# A nanobody against a Z1636-like protein

Let's begin with a tyrosine. It sits on a helix of our target, a Z1636-like protein from Gammaproteobacteria, offering both an aromatic ring to lean on and a hydroxyl for hydrogen bonding. Our binder was a 114-residue nanobody. Every structure and binding effect you'll meet here was inferred by computation, and none was observed in an experiment.

The target sequence: MARSDYDIVNLSLEHELNEWLAEIGYAGLVDNRNRLAEVVTRKLQDSFYINVSWDALNTAYSEHPEWFSGLVSGDEN

The starting nanobody: QVQLQESGGGLVQAGGSLRLSCAASGSNLSRARMGWYRQAPGKQREFVAISARRLINYAGSVKGRFTISRDNAKNTVYLQMNSLEPEDTAVYYCNVIYNNEEYWGQGTQVTVSA

Co-folded model of the target and the binder:
């Protein structure tokens, strides 16, 4: 369970994607995971290194929240 | 309809400290993303710090010097700025993202003199 910010995002590991979404307040839904995967592949991997760290994803969310528009909140139920 | 009110800006000598506050009203924002951006004259607005449920993150230029915190009972986010440098001079804006809507405060000026 201990995920480091230096670890590499693995898009096959749904529970890690869901955990990250929950850290920022969003539901672990397939549509949210698909949006997250799109950011990793299209915004970060295309512009940077093949490997995207959790720190890089945190930075992307911090600097470019518009890339994550449309996420469904996890706190309404 | 989230309303934001910043305070705490001002003039300070290099090496000094300031604490910014941003009080938010209109909704329960305990799970909202709240944060701070800044804009110096002639530059683009840049990220400073965020608090989003359990994620806290900082721009590299302020890590170790600035601390974001929040008081969910008051819907208020704070930015404690220590070891201020002239390069920190900017208008600091409070930012809230709630239900995929983004809100900005009017900004508060921070000026750091040598």
């Amino acid at each position: 369970m201990a995920r480091s910010d230096y670890d590499i995002v693995n898009l096959s590991l749904e529970h890690e994607l869901n955990e990250w979404l929950a850290e920022i307040g969003y539901a672990g839904l397939v549509d949210n995971r698909n949006r997250l995967a799109e950011v990793v592949t299209r915004k970060l991997q295309d512009s940077f290194y093949i490997n995207v760290s959790w720190d890089a994803l945190n930075t992307a969310y911090s600097e470019h929240p518009e890339w994550f528009s449309g996420l469904v909140s996890g706190d309404e139920n | 309809q989230v309303q934001l009110q910043e305070s705490g800006g001002g003039l300070v000598q290099a090496g000094g400290s300031l604490r910014l506050s941003c009080a938010a009203s209109g909704s329960n924002l305990s799970r909202a993303r709240m944060g701070w951006y800044r804009q110096a004259p002639g530059k683009q607005r840049e990220f400073v710090a965020i608090s989003a449920r359990r994620l806290i993150n900082y721009a590299g230029s302020v890590k170790g010097r600035f601390t974001i915190s929040r008081d969910n009972a008051k819907n208020t986010v704070y930015l404690q700025m220590n070891s201020l440098e002239p390069e920190d001079t900017a208008v600091y804006y409070c930012n809230v993202i709630y239900n995929n809507e983004e809100y900005w405060g009017q900004g508060t000026q921070v000026t750091v003199s040598a």

Numbering runs sequentially along each chain, without any antibody scheme. Our tyrosine is the target's Y61. In the starting model, the nanobody's CDR1, CDR2 and framework gathered around Y61 and S62. CDR2 also reached target residues E23 to G25, while CDR1 and CDR3 touched the loop carrying L71 and D75.

A script chose the changes, all in the nanobody, and each variant was compared with the best design so far, the incumbent.

## 1. A52N

Here's what A52N did to this binder: it sharply lowered predicted affinity. The CDR2 alanine had rested against the target's I24, and with asparagine the model found no reliable way to seat the nanobody. A larger, polar side chain may have been hard to accommodate there. The starting design stayed.

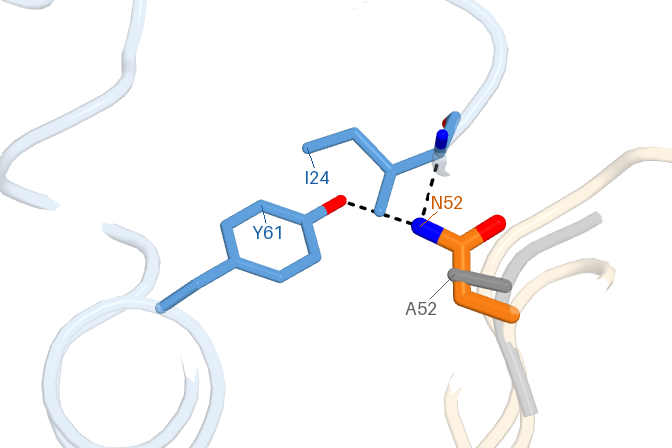
A52N beside target I24 and Y61, with the old side chain gray, the new one orange and target residues blue. Only one of the repeated predictions is pictured each time, with dashes for its possible hydrogen bonds; the text follows the consensus of the predictions, so the two can differ.

## 2. R33N

R33N rendered the binder stickier toward the target, as modelled. In CDR1, arginine had lain against target Y61, S62 and P65, hydrogen bonding to the backbone of Y61 and S62. Asparagine instead hydrogen bonded to Y61 and the backbone of I24, so its short amide plausibly tied two parts of the site together.

Elsewhere, the binder's Y37 gained contact with P65, R53 with E23, and N100 bonded to the backbone of S73. This variant became the incumbent.

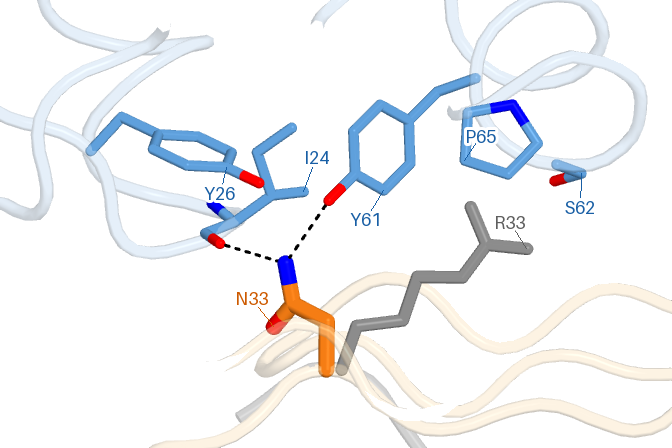
R33N with target I24, Y26, Y61, S62 and P65.

## 3. N100G

Per the model, N100G probably boosted affinity for the target. The CDR3 asparagine had touched target V72 and hydrogen bonded to the S73 backbone. Glycine merely brushed G70, L71 and S73, and the binder's R53 lost its contact with E23.

Those thinner contacts don't explain the gain, though glycine's flexibility may have helped the two loops settle together. N100G was carried forward alongside R33N.

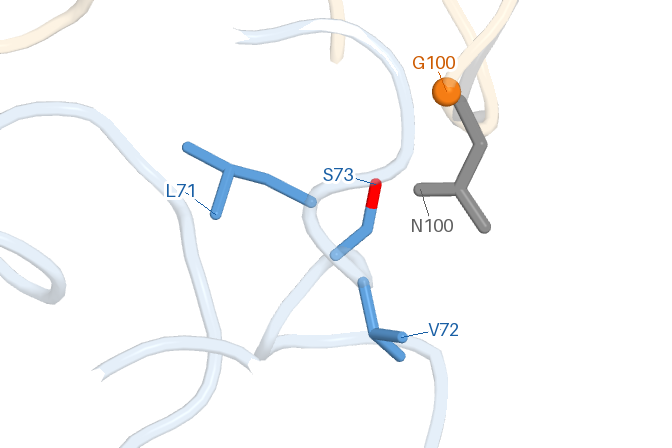
N100G with target L71, V72 and S73.

## 4. I50T

When I50T was introduced into the incumbent, predicted binding was greatly weakened. The isoleucine, in CDR2, had sat against target Y61 and S62; with threonine, no dependable arrangement of the complex emerged. Threonine is shorter and more polar, and presumably could not reproduce that fit. I50 stayed.

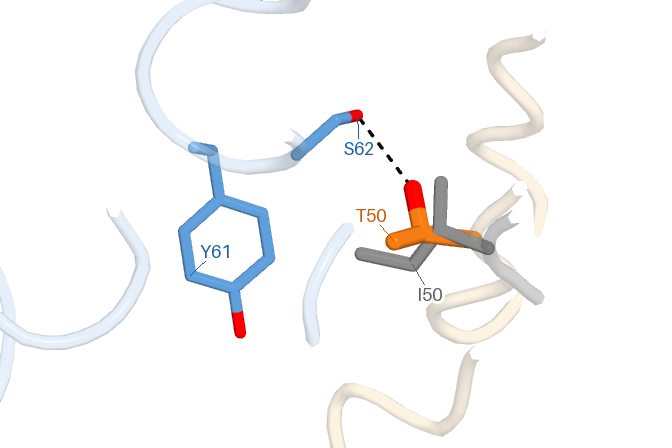
I50T with target Y61 and S62.

## 5. I50W

The modelled interaction between the target and the I50W variant suffered badly. Tryptophan offered far more nonpolar surface than isoleucine, yet the placement against target Y61 and S62 became uncertain. Greasiness alone was evidently insufficient, perhaps because the broad ring had the wrong shape. The incumbent held.

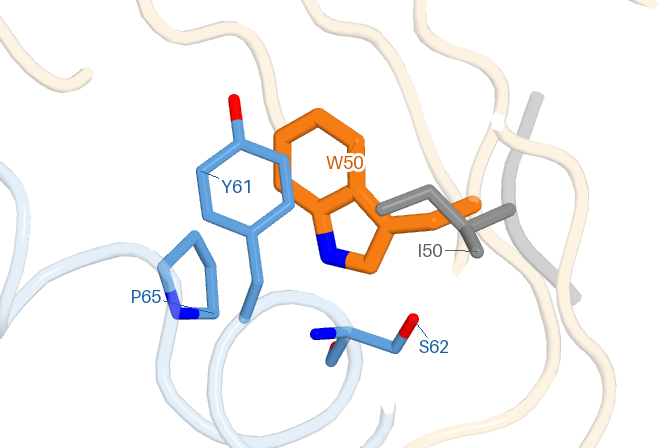
I50W with target Y61, S62 and P65.

## 6. Y98T

For Y98T, predicted binding was about steady. Neither tyrosine nor threonine kept up a contact with the target from this CDR3 position, which would explain why losing a whole ring mattered so little. The change was not kept.

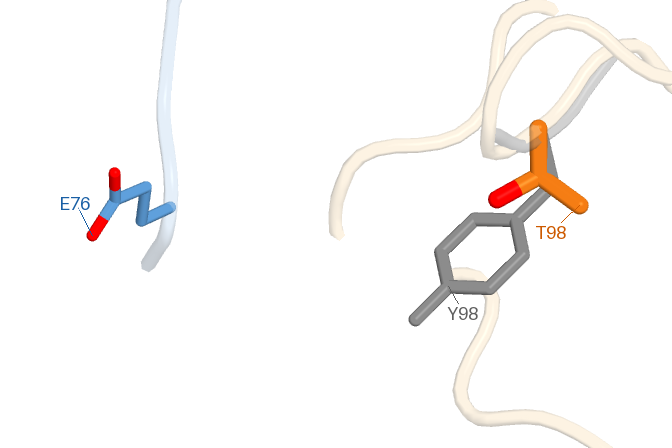
Y98T with target E76.

## 7. I50V

What did I50V do to this binder? It cut predicted affinity steeply. Valine is isoleucine less one carbon, still branched and still nonpolar, but the model could no longer place the nanobody with any assurance. I would infer that the contact with target Y61 and S62 needed isoleucine's full reach. We kept I50.

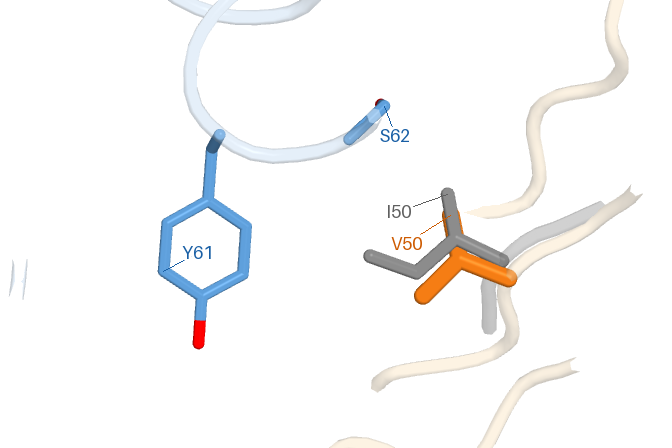
I50V laid onto the earlier design's pose, with target Y61 and S62.

## 8. R31K

In the model, R31K left the binder scarcely more or less sticky. This CDR1 arginine had started out in a salt bridge with target D75, but in the incumbent it only grazed E76. Lysine lay against D75 and N77 instead. Either long, positive side chain seemed acceptable beside this acidic tail, and R31 remained.

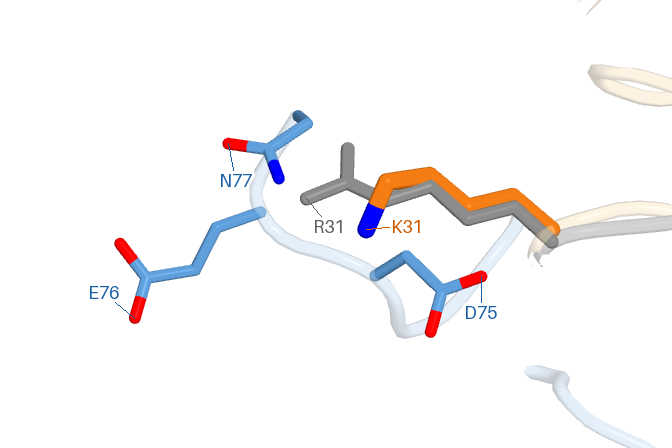
R31K with target D75, E76 and N77.

## 9. R54K

R54K, by the model's account, probably raised affinity. Both residues at this CDR2 position leaned on target E23 and formed a hydrogen bond with it, backbone to backbone. Such a bond needs no particular side chain, and the positive charge was preserved too. The unchanged contacts leave the improvement unexplained. R54K joined R33N and N100G in the incumbent.

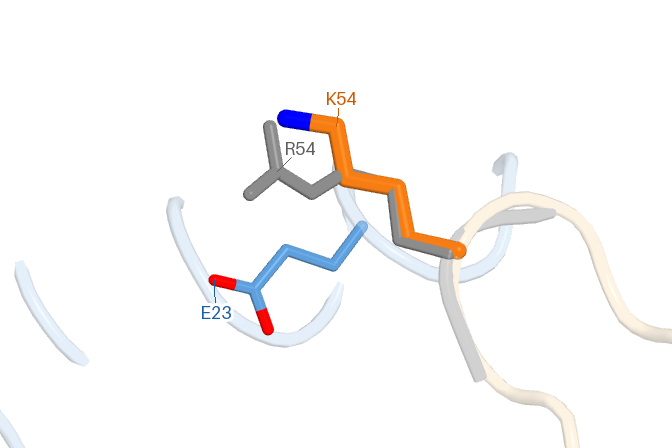
R54K with target E23.

## 10. G100T

With G100T in the incumbent, computed binding was weakened. By now, the CDR3 glycine had a hydrogen bond from its backbone to that of target G70. Threonine lost it and touched G70 and V72 instead, while the binder's E102 ceased to sit near the like-charged E66.

Glycine had thus outperformed both asparagine and threonine, which suggests that a side chain here hindered the approach of the two backbones. G100 stayed.

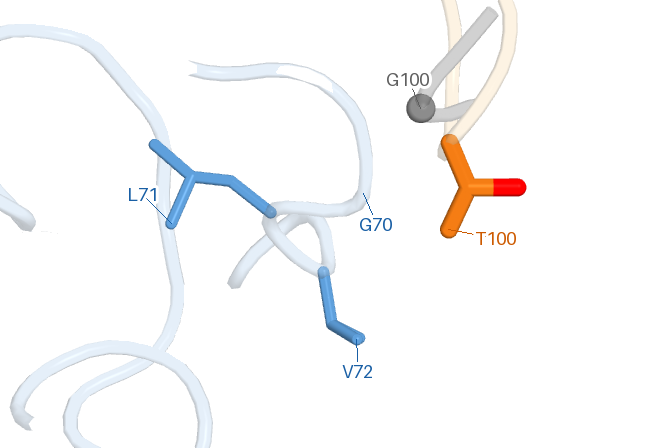
G100T with target G70, L71 and V72.

## 11. I50Y

The predicted interaction of the I50Y variant with the target suffered heavily. Tyrosine still lay against target Y61 and S62, just as isoleucine had, so the contacts alone don't account for the loss. Taken with the smaller and larger replacements before it, the result points to a need for isoleucine's particular shape. The incumbent was unchanged.

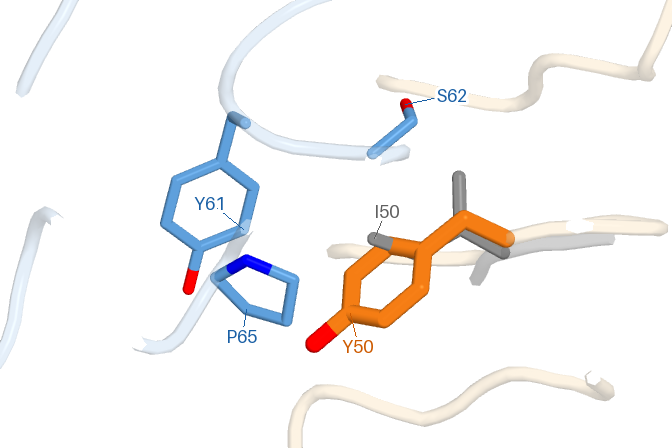
I50Y with target Y61, S62 and P65.

## 12. A52W

For A52W, predicted binding was much lower. In the incumbent, this CDR2 alanine only skimmed target E23, I24 and Y61, which you might read as room to grow. With tryptophan, though, the model settled on no trustworthy complex. The light contact may have marked a gap that only a small residue could enter. Alanine stayed.

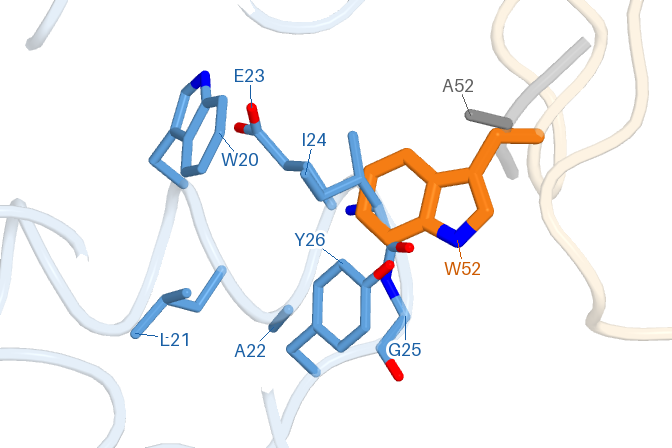
A52W laid onto the earlier design's pose, with target W20, L21, A22, E23, I24, G25 and Y26.

## 13. A52F

Here's what A52F did: it lowered predicted affinity drastically. Alanine's faint contacts with target E23, I24 and Y61 again gave way to an uncertain placement. A purely nonpolar ring had now fared poorly along with tryptophan and polar asparagine, so size looks like the common problem. A52 was retained.

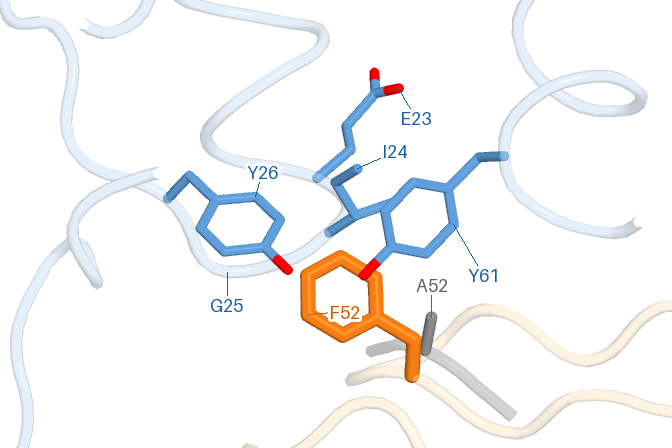
A52F laid onto the earlier design's pose, with target E23, I24, G25, Y26 and Y61.

## 14. N33L

N33L made the modelled binder far less sticky toward the target. Leucine is close to asparagine in size, but its side chain cannot make the hydrogen bonds to target Y61 and the I24 backbone, and no convincing complex formed. Since asparagine had also beaten the long arginine, this CDR1 position appeared to need both compactness and polarity. N33 stayed.

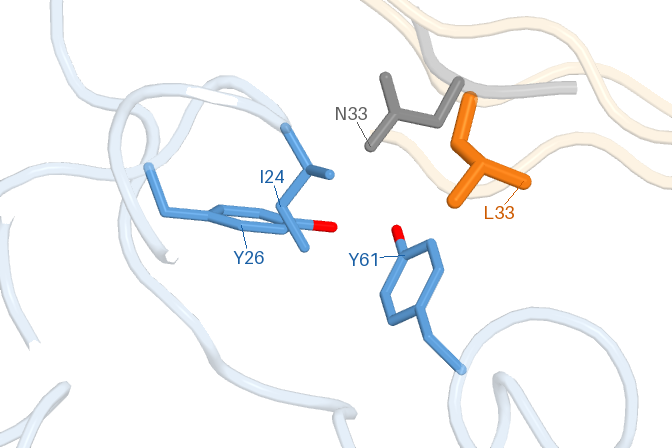
N33L laid onto the earlier design's pose, with target I24, Y26 and Y61.

## 15. L55R

According to the model, L55R probably lowered affinity a great deal. The CDR2 leucine had nestled against target I24 and N58; with arginine, the nanobody's position was left in doubt. Although the target is acidic overall, this spot likely depended on a nonpolar fit that a long, charged residue could not supply. The incumbent stood.

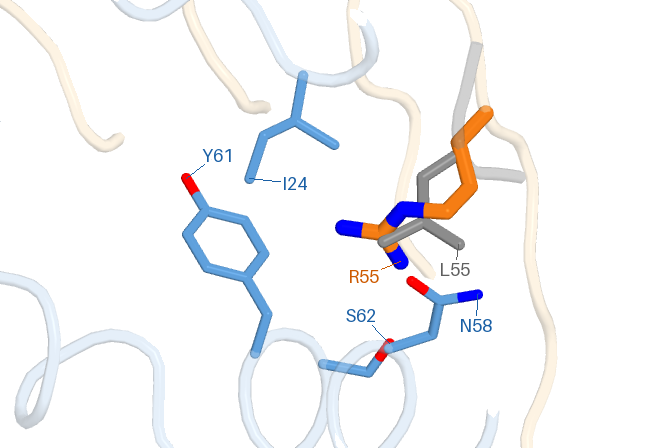
L55R laid onto the earlier design's pose, with target I24, N58, Y61 and S62.

## 16. R53S

Once R53S entered the incumbent, predicted binding was severely weakened. This CDR2 arginine had stretched along target I24 and G25 and formed a salt bridge with E76. Serine kept contact with I24 and hydrogen bonded to the E23 backbone, while the binder's N99 gained a bond to S73.

Those new bonds apparently could not make up for arginine's reach and charge. R53 was kept.

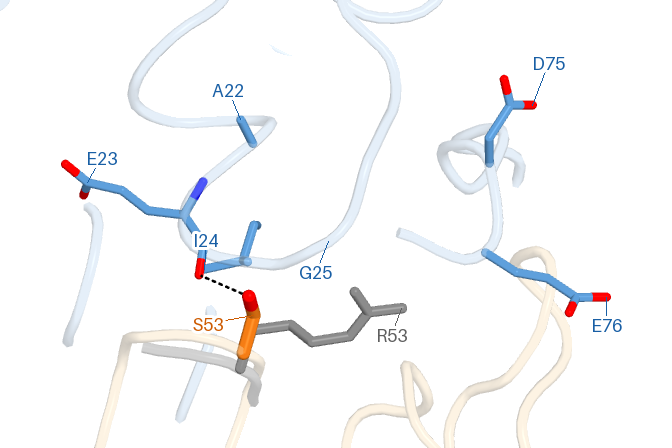
R53S with target A22, E23, I24, G25, D75 and E76.

## 17. E102R

The computed interaction between the target and the E102R variant suffered. In CDR3, glutamate had sat close to target E66, one negative charge beside another. Arginine made a salt bridge with E66 and touched P65. That sounds favorable, so the contacts don't explain the decline. Remember that an exposed salt bridge competes with water and may earn little. E102 remained.

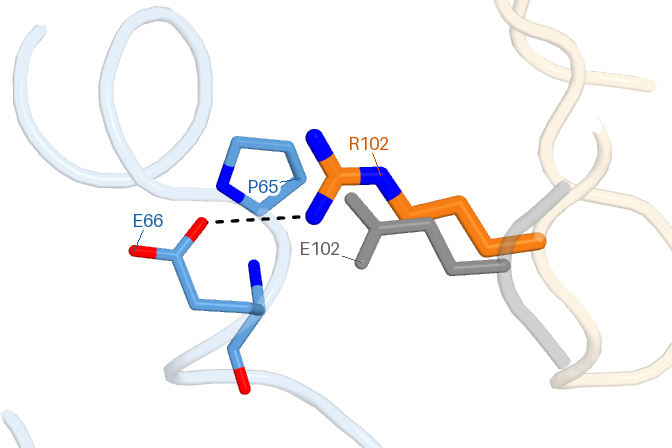
E102R with target P65 and E66.

## 18. L55S

For L55S, modelled binding was far lower. Leucine had covered target I24 and N58, and with serine the model offered no secure placement. A small polar residue and a long charged one had both fared badly here, consistent with a need for leucine's nonpolar bulk. The incumbent stayed.

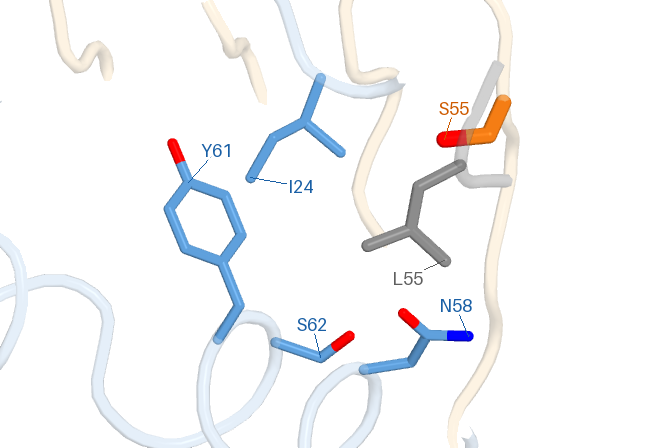
L55S laid onto the earlier design's pose, with target I24, N58, Y61 and S62.

## What this target wants

The best design overall carried R33N, N100G and R54K. It was predicted to bind far better than the starting nanobody, although confidence in its modelled interface was only moderate.

The final sequence: QVQLQESGGGLVQAGGSLRLSCAASGSNLSRANMGWYRQAPGKQREFVAISARKLINYAGSVKGRFTISRDNAKNTVYLQMNSLEPEDTAVYYCNVIYNGEEYWGQGTQVTVSA

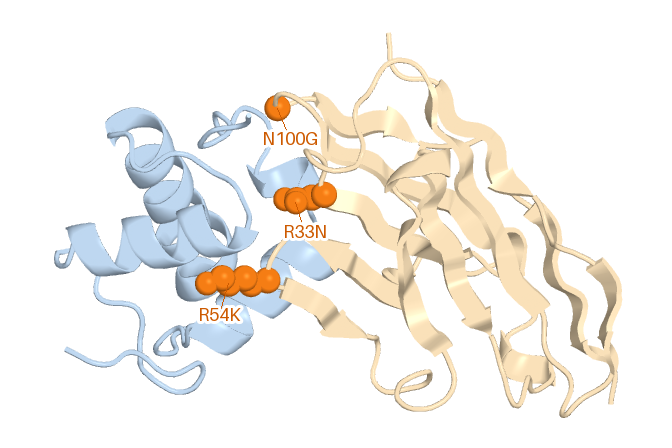
The whole final complex, with the target pale blue, the binder pale orange and side chains that differ from the start as orange spheres.

So we return to the target's Y61 and its neighbors S62 and I24. Here the predictions favor a precise fit from the binder: isoleucine at 50 against Y61 and S62, leucine at 55 against I24 and N58, and little alanine at 52. At 33 they favor a compact amide linking Y61 to the I24 backbone. The binder's Y37, F47 and N57 also engaged S62, but were never varied.

Farther out, the predictions favor arginine at binder position 53 to reach target E76, lysine at 54 beside E23, and glycine at 100 to meet the backbone of G70. Position 31 accepted either arginine or lysine, and 98 either tyrosine or threonine.

They argue against enlarging A52, reshaping I50, making L55 polar, or stripping N33 of its hydrogen bonds or R53 of its reach and charge. And as E102R showed, an extra salt bridge to this acidic target need not improve predicted binding.